# Shaping a nanobody against a DUF6884 domain

The target is a DUF6884 domain-containing protein from Flavobacteriales. Its site spans helical residues, a stretch of strand and a loop tryptophan, mixing hydrophobic side chains with acidic ones.

Target sequence: MAKKVYVTYCSAEKSKETKDLPAIDRYESDRIDYVHALAKQDKARFMILSGKFGLLEPSTKIPYYDHLLKAFETNRLGKTVAKQLKQHKGISIVFHSHWIDKDMQVAPYIEVMTDACELAKIPFELMILDEEVSL

Starting nanobody: QVQLVESGGGLVQPGGRLRLSCAASGFLYSLVITQWYRQSPGTERELVAAILKNGQIVDYGDSVKGRFTISRDNAKTTVYLEMNSLKPEDTATYYCSAWDVVQQYWGRGTQVTVSS

Computed backbone of the complex, before any changes:
């Protein structure tokens, strides 16, 4: 049985602290915190998909940055994430996301995750968040 | 030319079946999600089913669960909606929709009429 890894995408809102911060502290998002709590409840690992850095452990320190993932970047980021995923054996990905009609910016992240999981031969599942969860 | 083209609609008796096809052509980016929507006169458009590019079925509308099946071909250029046990309330225009990483696209729709 594959160990589940819960993933959600990063946020535009970020702490402006000048030093490097853990990813979970860099991103200012109720959605990310919700999925992190859900992973803890379900005893699943948790990672954040960064449009700049790929998959991040919540404790991985990252600098402040301002970058919106663009369509032309998804192929390269997908290959980066695939390499990261290949470092883990026996996992499956549960990507927690709003439905695309609620958050149109999610399409590049879904593309990255589906491509990366296909390249790494890792099971992928999209789980739609309740409408009450913040963007 | 970017296109989504639906086919397979028609008139069918209650309890019958139809298979809708949505053929995609001319796209520069992969289609991330492909969806079937339907709309009856005087109602809002509703989601019927959705499938990811990897073949995962994301959702079915409650009213069609167990009766409709979404799928795609191996070449990932055509998405199907297999409709079984059709009821008069399934009468609607059925639209194919898809998202690439940039935007949403719509087909022109195909009419399904379920009537005695």

Numbering runs sequentially along each chain, without an antibody scheme. All structures and outcomes here are computed predictions about the interface, not measurements. Each variant is compared with the template, the best design so far.

## K53R

Problem: Can arginine stand in for the binder's CDR2 lysine?

Solution: K53R scores far below the template. Lys53 forms salt bridges with target Glu111 and Asp115 and rests against Thr114, while the variant has no reliable pose. The charge is unchanged, so arginine's bulkier tip may be the obstacle.

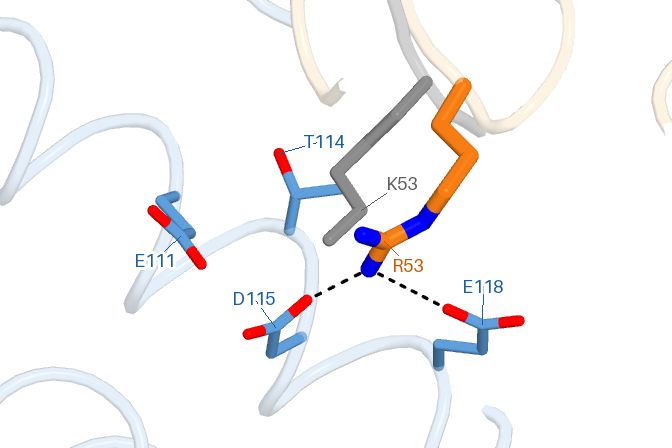
K53R beside target Glu111, Thr114, Asp115 and Glu118, with the old side chain gray, the new one orange and target residues blue. Only one of the repeated predictions is pictured each time, with dashes for its possible hydrogen bonds; the description keeps to bonds found in a majority of the models.

## K53H

Problem: What does histidine do there?

Solution: With K53H, computed binding goes down. His53 hydrogen-bonds to target Thr114, but both salt bridges vanish, and binder Gln56 stops packing against target Leu126. Shorter and mostly neutral, histidine probably cannot serve the two acids.

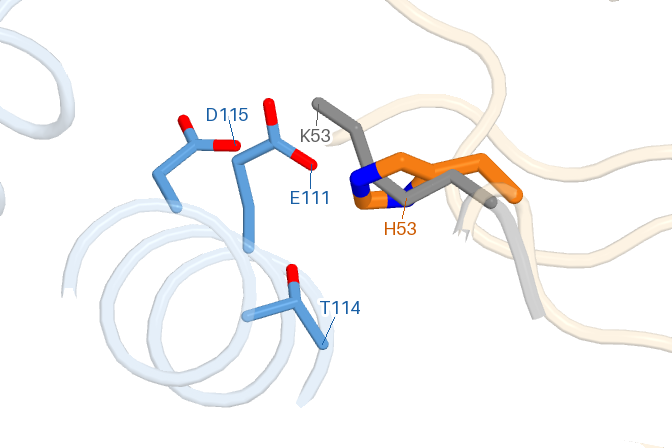
K53H with target Glu111, Thr114 and Asp115.

## I33Y

Problem: How does tyrosine compare with isoleucine in CDR1?

Solution: I33Y ranks better and becomes the template. Tyr33 keeps isoleucine's packing against target Trp99 and Ile100 and adds a hydrogen bond to the Ile100 backbone, plausibly anchoring that packing. Binder Gln35 leaves target Trp99, but Asp59 reaches it, and binder Val32 and Trp99 gain target Ile100 and Asp101, respectively.

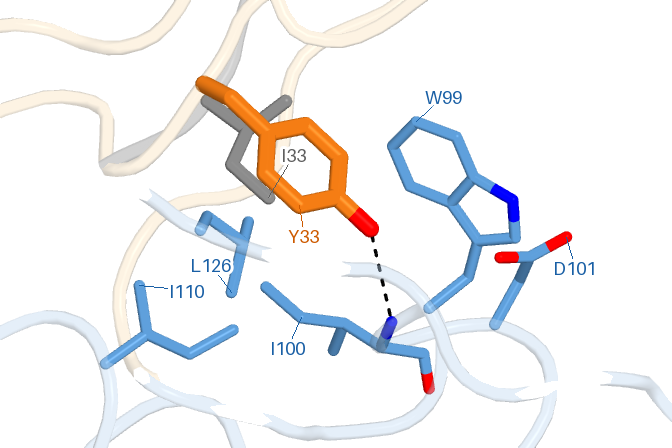
I33Y with target Trp99, Ile100, Asp101, Ile110 and Leu126.

## Y33F/D59G

Problem: What if Tyr33 sheds its hydroxyl and CDR2's Asp59 its side chain?

Solution: Y33F/D59G is predicted to bind far more weakly, and its placement is uncertain. Phenylalanine cannot make tyrosine's hydrogen bond to the target Ile100 backbone, and glycine has no side chain to lay against target Trp99. Either loss could be responsible.

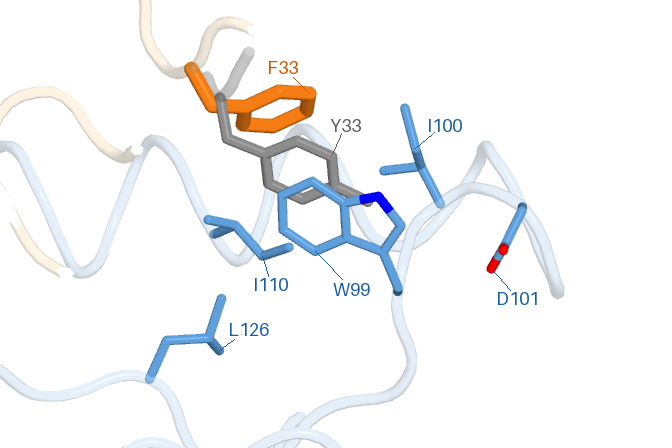
Y33F with target Trp99, Ile100, Asp101, Ile110 and Leu126.

## V32F

Problem: How does an aromatic ring fare at CDR1 position 32?

Solution: Computed binding drops sharply with V32F. Val32 sits against target Ile100 and Ile110, whereas the variant finds no dependable docking. The ring is probably too large for this space.

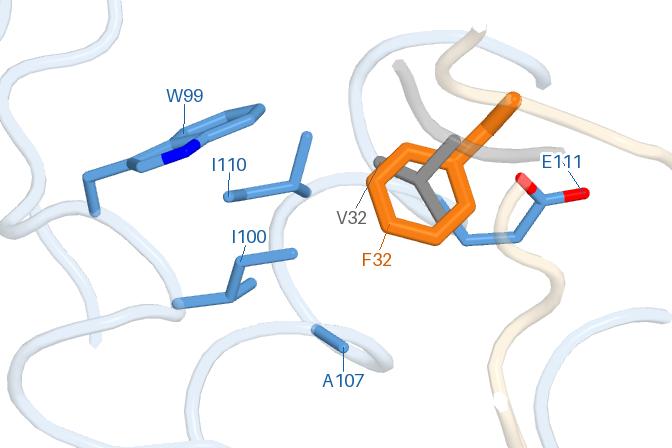
V32F with target Trp99, Ile100, Ala107, Ile110 and Glu111.

## A50L/D59E

Problem: What comes of lengthening two CDR2 side chains?

Solution: A50L/D59E ranks far worse. Binder Ala50 and Asp59 both lie against target Trp99, and the variant cannot be placed with confidence. Crowding of the tryptophan is plausible, though neither swap is tested alone.

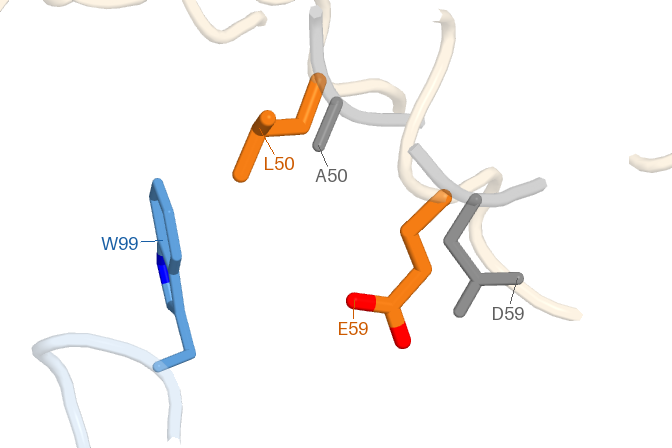
A50L/D59E with target Trp99.

## V32I

Problem: What does one extra carbon do at position 32?

Solution: V32I scores above the template and replaces it. Ile32 retains target Ile100 and Ile110 and also reaches Ala107 and Glu111, while binder Val101 gives up Glu111. A modest branched extension seems to fill space that a ring would overfill.

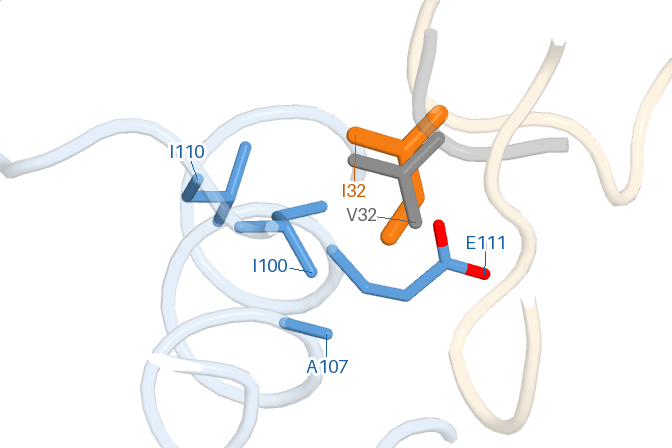
V32I with target Ile100, Ala107, Ile110 and Glu111.

## L28T/V58I

Problem: What follows from threonine at CDR1 position 28 and isoleucine at CDR2 position 58?

Solution: L28T/V58I is predicted to bind more tightly, and both swaps join the template. Position 28 has no lasting target contact before or after. Ile58 keeps valine's packing on target Trp99 and Ile128 but loses Leu126, as does binder Tyr33. These contacts do not explain the gain, and neither swap can take sole credit.

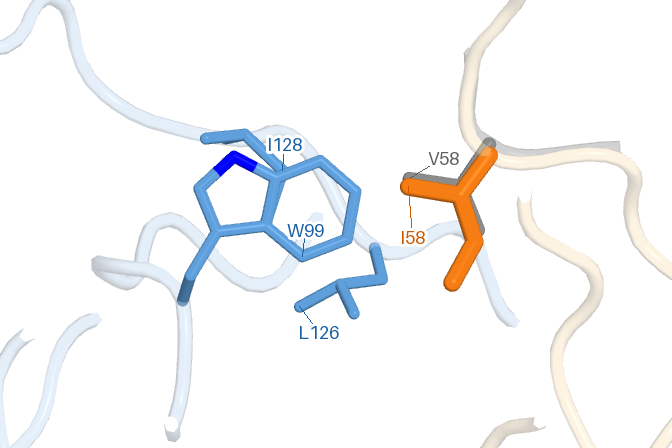
V58I with target Trp99, Leu126 and Ile128.

## Q104Y

Problem: Can tyrosine take the place of a CDR3 glutamine?

Solution: Q104Y falls far below the template in score. Gln104 hydrogen-bonds to target Asp101, but Tyr104 makes no stable contact. Binder Gln35 also loses its bond to Asp101, although Gln56 regains target Leu126. The rigid ring likely disrupts the polar cluster around the aspartate.

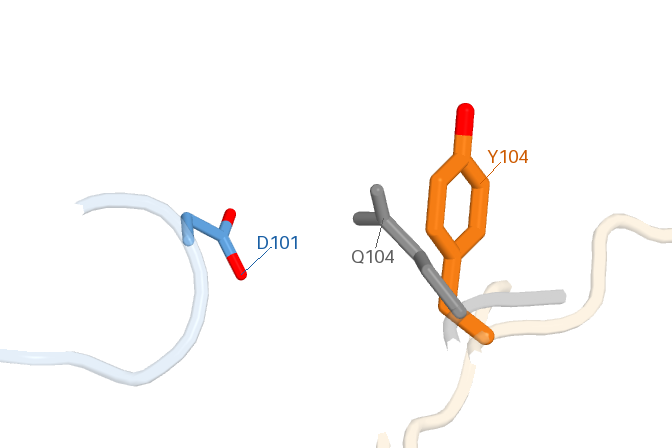
Q104Y with target Asp101.

## Y33I

Problem: What happens if position 33 returns to isoleucine now?

Solution: Y33I sends computed binding steeply down. Packing on target Trp99 and Ile100 survives, but tyrosine's hydrogen bonds to the Ile100 backbone and, in this template, Asp101 disappear. Binder Trp99 and Gln104 also lose Asp101, and Ile32 loses Ile100, while Gln56 picks up target Leu126. Tyrosine appears to organize its neighbours as well as making its own bonds.

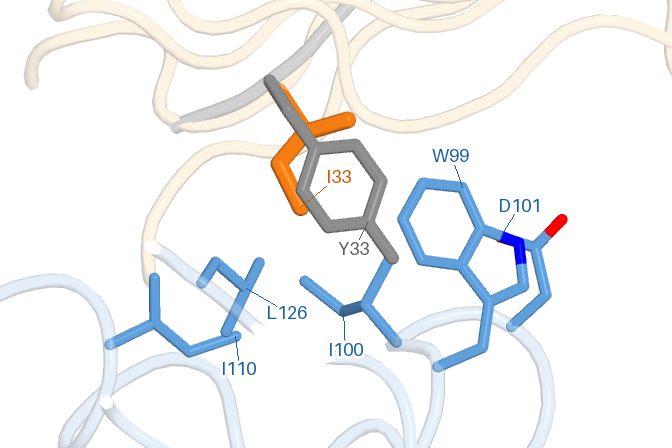
Y33I with target Trp99, Ile100, Asp101, Ile110 and Leu126.

## V101H

Problem: How does histidine compare with valine in CDR3?

Solution: V101H ranks far worse. Val101 touches target Ala71 and Pro108; His101 keeps Ala71 but trades Pro108 for packing and a hydrogen bond with Glu111. Meanwhile binder Ser30 loses its bond to Glu111, and Gln104 its bond to Asp101. The new bond seems to displace existing ones.

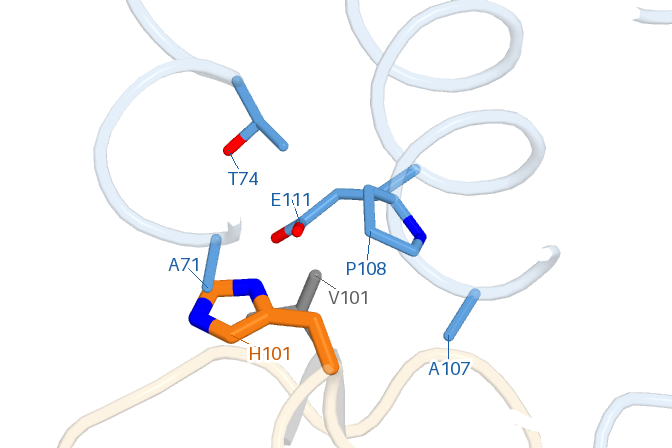
V101H with target Ala71, Thr74, Ala107, Pro108 and Glu111.

## L52H/N54V

Problem: What if CDR2 position 52 turns polar and position 54 hydrophobic?

Solution: L52H/N54V is predicted to bind much more weakly. His52 keeps leucine's target partners, Phe124 and Leu126, and adds packing and a hydrogen bond with Thr114. Val54 meets target Glu118, where asparagine only grazed Phe124, and binder Tyr33 gains Leu126. However, binder Gln35 and Gln104 lose their bonds to target Asp101, which may outweigh the additions. The swaps' effects cannot be separated.

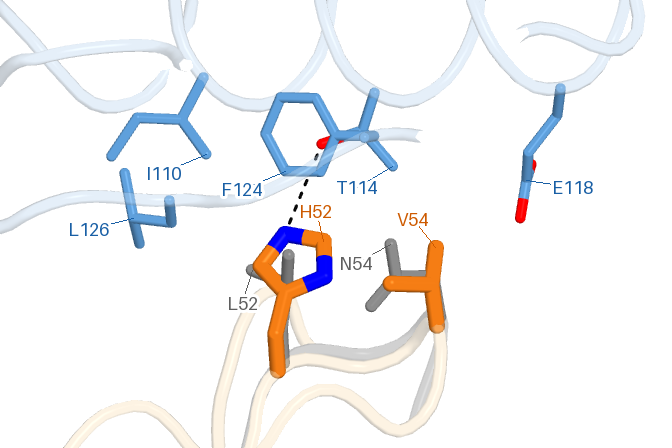
L52H/N54V with target Ile110, Thr114, Glu118, Phe124 and Leu126.

## Q104R

Problem: What does a positive charge do at position 104?

Solution: Q104R scores about level with the template, which stays. Glutamine's hydrogen bond to target Asp101 becomes a salt bridge. Keeping a flexible polar partner for the aspartate appears to matter more than its charge.

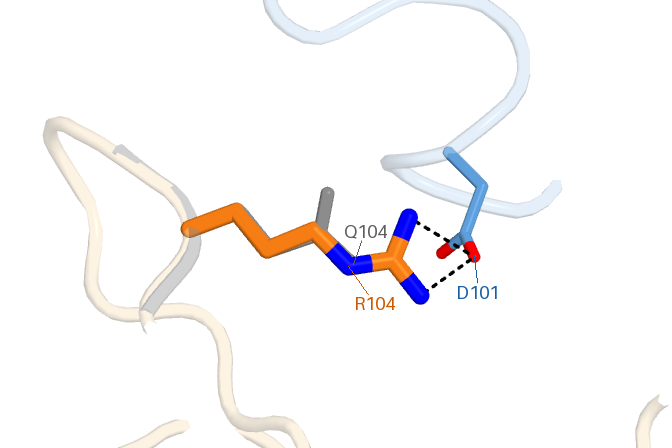
Q104R with target Asp101.

## L52F

Problem: How does phenylalanine fare at position 52?

Solution: L52F lowers computed binding greatly. Phe52 adds target Ile110 and Thr114 to leucine's Phe124 and Leu126, but binder Ile32 loses Ile110 and Glu111. The ring probably competes with Ile32 for space.

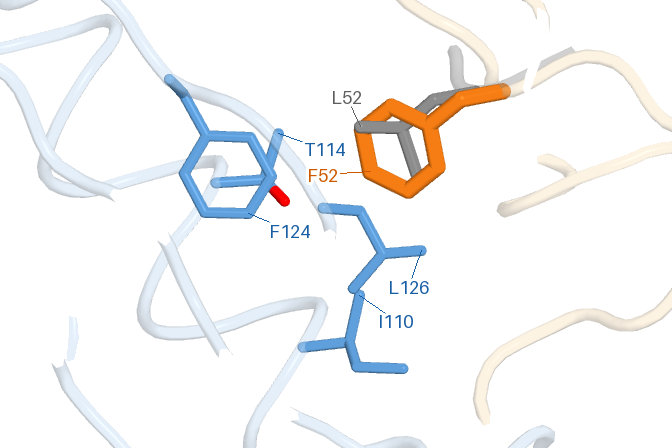
L52F with target Ile110, Thr114, Phe124 and Leu126.

## I32L/L52R

Problem: What about leucine at 32 together with arginine at 52?

Solution: I32L/L52R scores far below the template and yields no trustworthy pose. Ile32 had fitted against target Ile100, Ala107, Ile110 and Glu111, and Leu52 against Phe124 and Leu126. Altered branching, a charge in a hydrophobic patch, or both may spoil that fit.

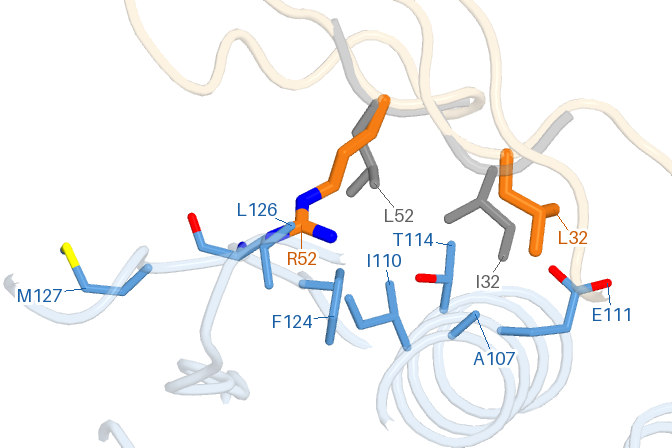
I32L/L52R laid onto the template's pose, with target Ala107, Ile110, Glu111, Thr114, Phe124, Leu126 and Met127.

## The resulting design

The best design carries L28T/V32I/Y33 on CDR1 and Ile58 on CDR2, making it L28T/V32I/I33Y/V58I relative to the start. It ranks far better than the starting nanobody, and its predicted interface is confident.

Final sequence: QVQLVESGGGLVQPGGRLRLSCAASGFTYSLIYTQWYRQSPGTERELVAAILKNGQIIDYGDSVKGRFTISRDNAKTTVYLEMNSLKPEDTATYYCSAWDVVQQYWGRGTQVTVSS

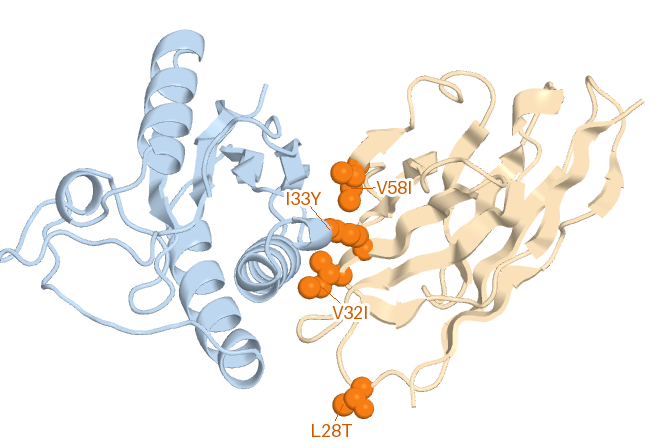
The whole final complex, with the target pale blue, the binder pale orange and side chains that differ from the start as orange spheres.

## What this target wants

The predictions favor closely fitted hydrophobic side chains: binder Ile32 against target Ile100 and Ile110, Leu52 on Phe124 and Leu126, and Val101 on Ala71 and Pro108. Binder Leu47, Ala50, Ile58 and Asp59 surround target Trp99.

They also favor specific partners for the target's acids. Binder Lys53 serves Glu111 and Asp115. Tyr33 combines packing with hydrogen bonds to the Ile100 backbone and Asp101, which also bonds with binder Gln35, Tyr37, Trp99 and Gln104. Arginine does about as well at 104.

The predictions argue against rings at binder positions 32, 52, 101 and 104, arginine or histidine at 53, and giving up Tyr33. Above all, they discourage adding a contact at the cost of a neighbour's fit or of the hydrogen bonds around target Asp101.